A phenylalanine on a loop of a Streptomyces polyketide cyclase stands out in the site this nanobody covers. All structures here are computer-generated, and every effect on binding is predicted from them rather than measured.

Target: MGSVTGSISISVPFADVFAVVSDPERLPDWCTDFARASRKDGDHWTVDTPFGPVEVRSSADRGTGVVDFRVVSEHGDHRAFTRLIAVSDNESEFVFTRLFGAGEGEAEAPQLLAVIEGRLKALSSLF

Starting nanobody: EVQLVESGGRLVRTGGSLRLSCAASGYDRYVPIMGWFRQAPGKEREVVAAILISFNIKWYADSVKGRFTISRDNAKNTVYLQMNSLKPEDTAVYYCARNASANGKDVDPDDMDYWGQGTQVTVSS

Numbering is sequential along each chain, not by an antibody scheme. That phenylalanine, target F51, is surrounded by binder I33, A50, L52, I57, W59 and V107. Each mutant is made from, and compared with, the best design so far, called the parent.

## Mutant 1

Q: What does K105R do in CDR3?

A: Predicted binding is essentially unchanged, so the parent stays. Lysine only grazes target P50, and arginine grazes P50 and R36, suggesting that neither contributes much. Binder R29 also loses its salt bridge to target E117, at no evident net cost.

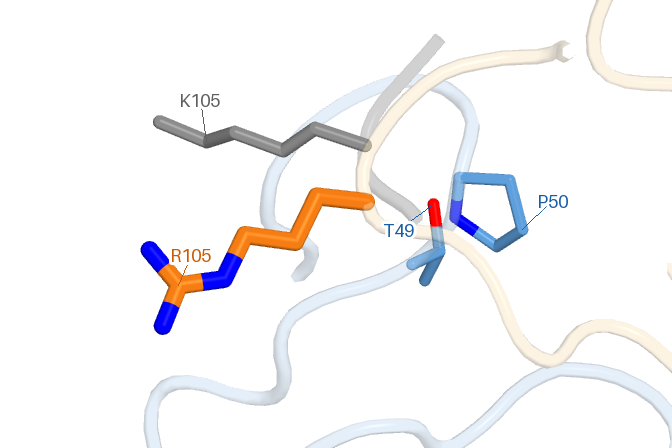
K105R, with the old side chain gray, the new one orange, and target T49 and P50 blue. Each close-up shows one of several predicted models, with close polar atoms joined by dashes; the text follows the consensus of the predictions, so the two can differ.

## Mutant 2

Q: How does I51R in CDR2 fare with N103Y and G104D in CDR3?

A: Computed binding goes down sharply. In the parent, I51 brushes target F51, G104 brushes target R36, and N103 has no lasting contact. The mutant cannot be placed reliably, so contacts do not reveal which substitution is responsible.

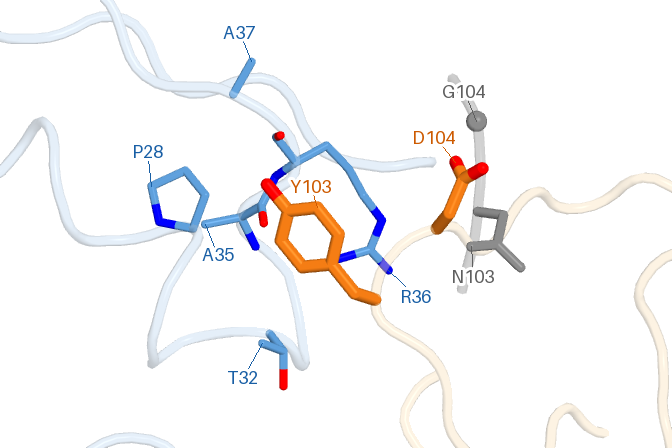
N103Y and G104D laid onto the parent's pose, near target T32, A35 and R36.

## Mutant 3

Q: What follows from I51L, L52V and F55T, all in CDR2?

A: This mutant is predicted to bind far more weakly, and its orientation is uncertain. The parent's L52 rests against target F34 and F51, and its F55 against target F34, V71 and H78. Shortening both may leave this largely hydrophobic patch poorly covered, though no substitution is tested alone.

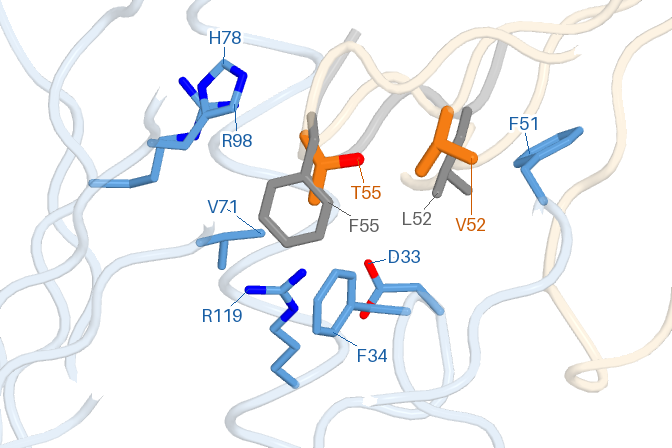
F55T and L52V near target F34, F51, V71 and H78.

## Mutant 4

Q: What is the effect of V107P in CDR3?

A: The modelled interface deteriorates greatly. Valine lies against target F51, while the proline mutant has no dependable placement. Proline restricts the backbone, which may be awkward in this parent's loop.

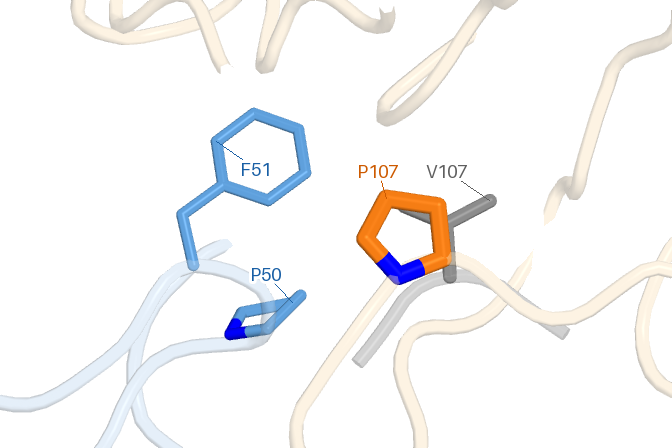
V107P beside target P50 and F51.

## Mutant 5

Q: How does F55I, in CDR2, compare?

A: It is predicted to bind more tightly and becomes the parent. Isoleucine keeps the packing against target F34 and V71, while a backbone hydrogen bond to target H78 replaces the ring's contact there. Binder Y30, S54 and N74 gain packing with target A114, D33 and E108, respectively. A smaller but still hydrophobic side chain may let the nanobody settle closer.

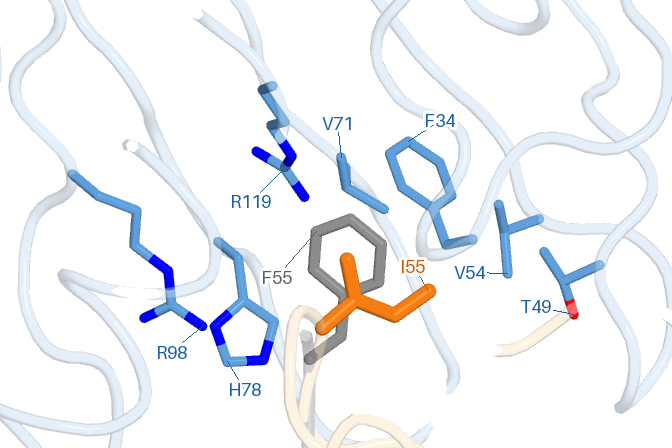
F55I among target F34, V71 and H78.

## Mutant 6

Q: What happens when R29M in CDR1 joins I51V and S54F in CDR2?

A: Predicted binding is greatly reduced. M29 trades the salt bridge to target E117 for contact with target P110, and binder position 51 remains peripheral. F54 reaches target F96, L112, I116 and R119 but loses serine's hydrogen bond to target D33. Binder N74 also loses its bond to target Q111. The polar losses plausibly outweigh the extra packing, though the blame cannot be divided.

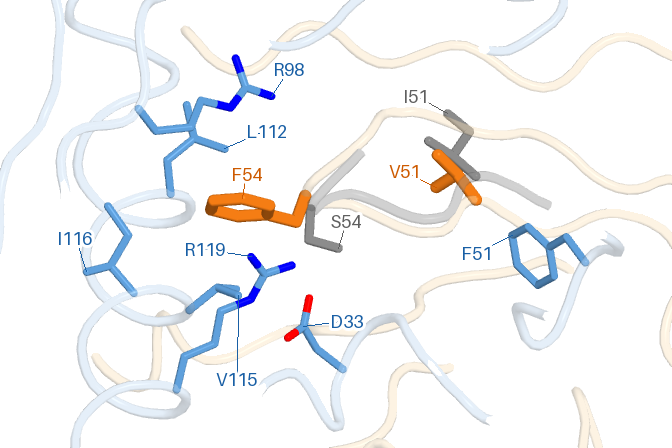
S54F and I51V with target D33, F51, R98 and V115.

## Mutant 7

Q: Does I57L in CDR2 make a difference?

A: Computed binding holds about level, and the parent is retained. Both isomers lie against target F51. Binder K58 gains packing and a backbone hydrogen bond with target H75, without clear benefit.

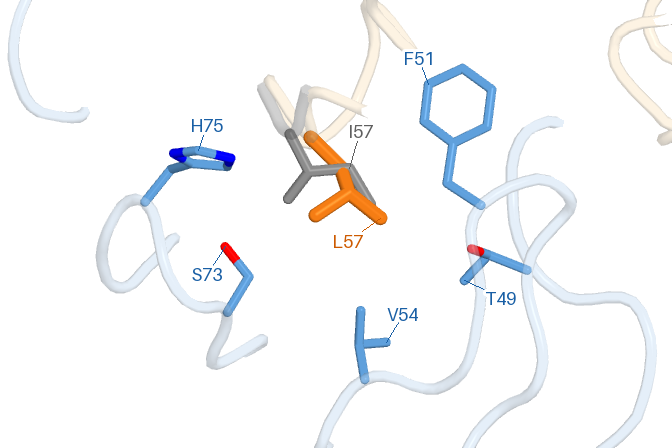
I57L near target F51 and H75.

## Mutant 8

Q: What about I57Y at the same position?

A: The mutant is predicted to bind worse. Tyrosine keeps the contact with target F51 and extends to V54, S73, E74 and H75. These added contacts do not explain the decline; perhaps the ring crowds a space suited to isoleucine or leucine.

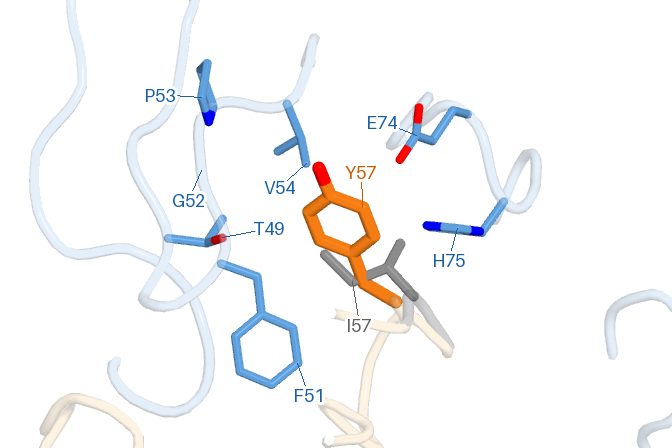
I57Y with target F51, V54, E74 and H75.

## Mutant 9

Q: How does CDR3 take G104W?

A: The modelled interface deteriorates. Glycine only skims target R36 and P50, whereas tryptophan makes a backbone hydrogen bond to R36 and leans on P50. Binder K58 gains packing with target H75, but binder I33 loses its contact with P50, so the bulky ring may displace existing packing.

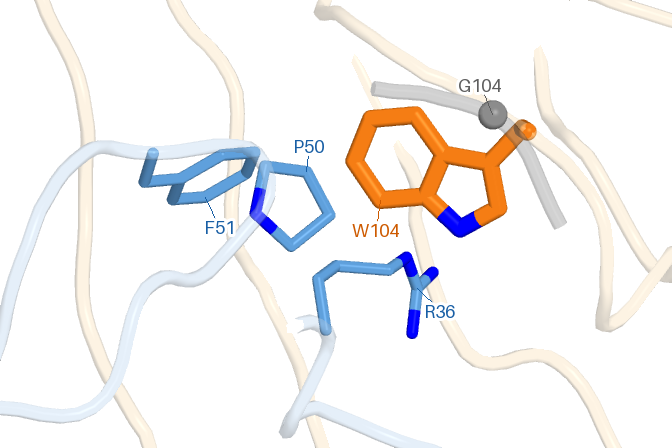
G104W near target R36, P50 and F51.

## Mutant 10

Q: What comes of I57R in CDR2 with A102H and D106L in CDR3?

A: Computed binding goes down steeply, and no trustworthy arrangement emerges. The parent's A102 and D106 meet the target only lightly, while I57 sits against target F51. A charge beside that ring could be costly, but the other substitutions may contribute.

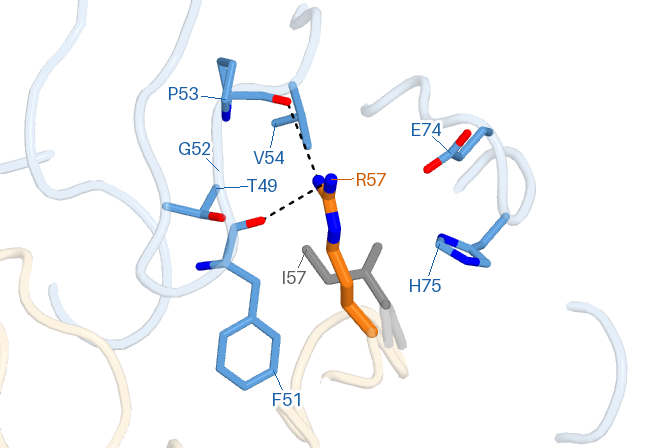
I57R near target F51, V54 and E74.

## Mutant 11

Q: How does I57L in CDR2 combine with G104A and V107P in CDR3?

A: Predicted binding is improved, and all three substitutions pass into the new parent. L57 and P107 preserve packing against target F51. A104 forms a backbone-to-backbone hydrogen bond with target T32 and nestles against target F34 and P50, although binder I33 loses its P50 contact.

Alone, I57L is neutral and V107P is very harmful in an earlier parent. Alanine may favor a loop shape that accommodates proline, but the credit belongs to the combination.

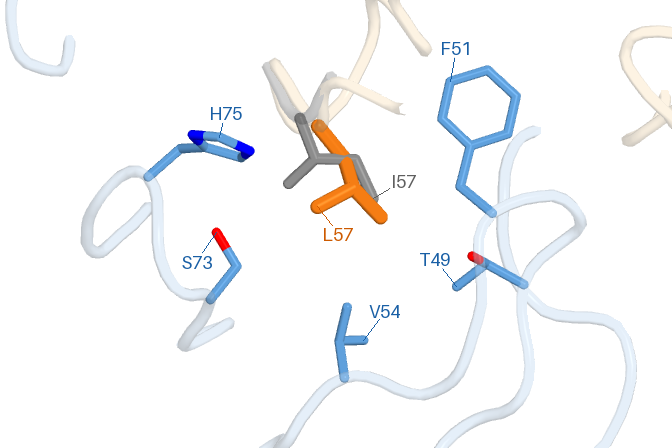
I57L beside target F51, V54 and H75.

## Mutant 12

Q: What does K58P do in CDR2?

A: The mutant is predicted to bind about as well as the parent, so lysine stays. Both residues rest against target H75, suggesting that this contact does not need a charge.

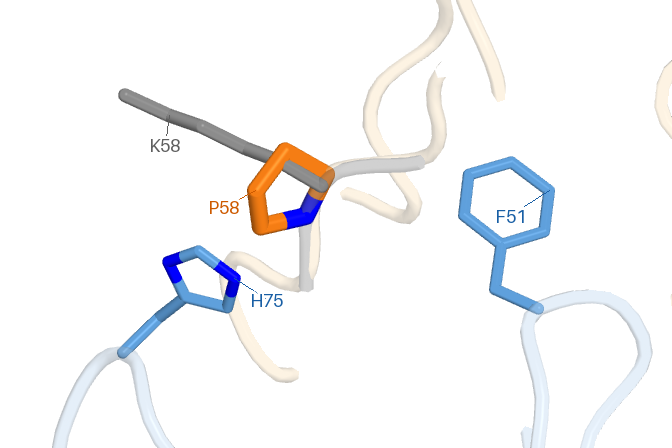
K58P near target F51 and H75.

## Mutant 13

Q: How does A102R in CDR3 fare?

A: Computed binding hardly moves, and alanine is kept. Arginine brushes target T32 and D33, as alanine does, and just reaches target G118. Its charge finds no salt bridge.

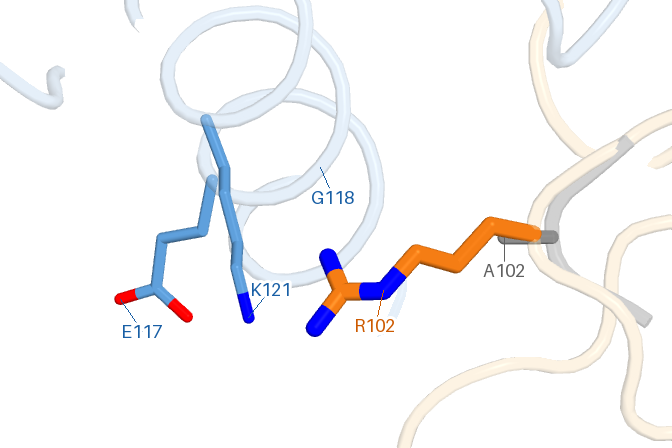
A102R with target E117, G118 and K121.

## Mutant 14

Q: What happens when L57I restores the original CDR2 residue?

A: Predicted binding is effectively unchanged, so leucine remains. Contact with target F51 persists, while binder I55 gains packing with target V54, and binder A104 with target D33. The isomers again look interchangeable.

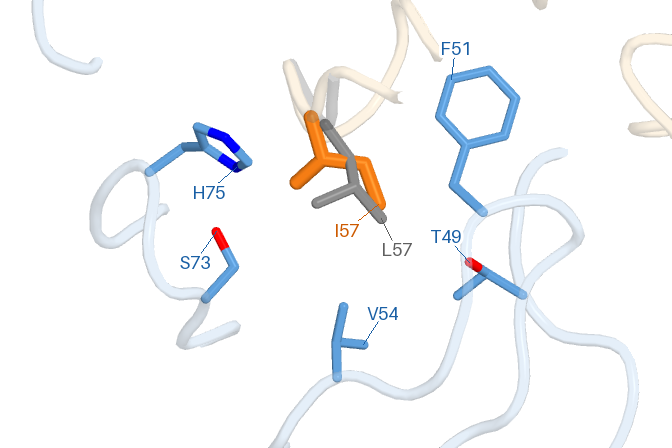
L57I near target F51, V54 and H75.

## Mutant 15

Q: What results from Y30A in CDR1 with L52N and N56Y in CDR2?

A: The mutant is predicted to bind far worse, with no reliable fit on the target. Y30A removes a ring that lies against target A114 and V115, and L52N makes a partner of target F34 and F51 polar. Lost hydrophobic packing is a likely cause, though enlarging the binder's peripheral N56 may also matter.

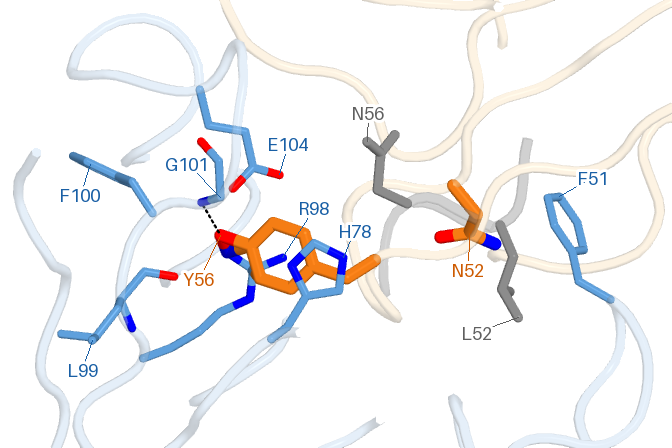
N56Y and L52N near target F51, H78 and E104.

## Mutant 16

Q: What is the effect of P32N in CDR1?

A: The modelled interface improves, and the substitution is kept. Proline has no persistent target contact, whereas asparagine hydrogen-bonds to the backbone of target D33. Its amide probably supplies an anchor that proline's ring cannot.

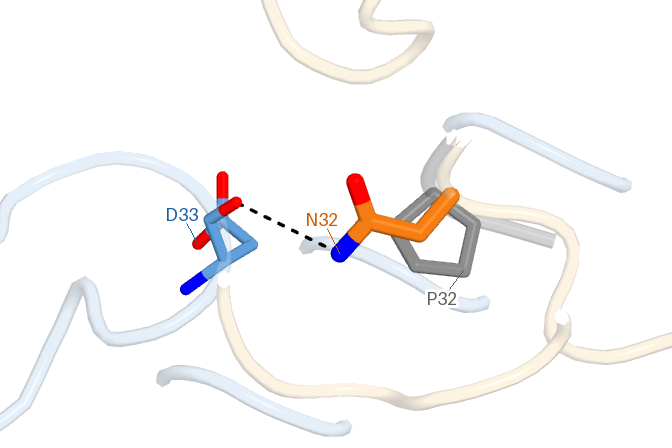
P32N beside target D33.

## The design and its target

The best design overall is mutant 16, which carries P32N, F55I, I57L, G104A and V107P and is predicted to bind far more tightly than the starting nanobody.

Final nanobody: EVQLVESGGRLVRTGGSLRLSCAASGYDRYVNIMGWFRQAPGKEREVVAAILISINLKWYADSVKGRFTISRDNAKNTVYLQMNSLKPEDTAVYYCARNASANAKDPDPDDMDYWGQGTQVTVSS

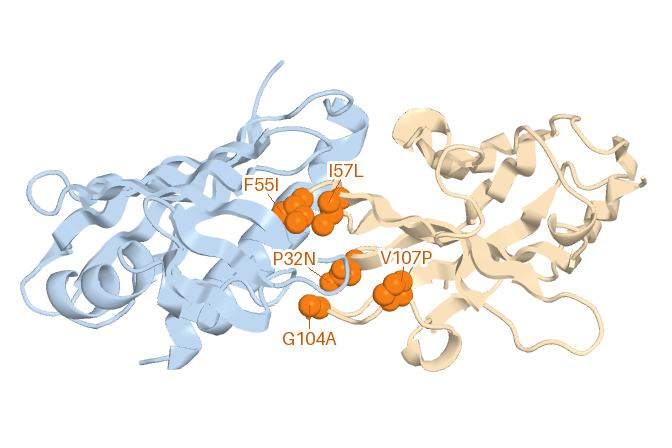
The final complex, with the target pale blue, the binder pale orange and the substituted side chains as orange spheres.

The predictions favor a hydrophobic enclosure for target F51, built from binder I33, A50, L52, W59, P107 and leucine or isoleucine at 57. Target F34 is covered by binder L52, a compact I55 and a small A104.

Around this core, they favor well-placed polar groups: binder N32 and S54 hydrogen-bonding to target D33, framework R72 and N74 to target Q111, and binder R29 and D106 forming salt bridges with target E117 and R36, respectively. Binder positions 58, 102 and 105 tolerate the single substitutions tried.

The predictions disfavor large aromatics at binder 57 and 104, and combinations that shrink L52 or sacrifice S54's bond to target D33. Proline at binder 107 depends on its surroundings, and is favored only alongside the other substitutions that accompany it here.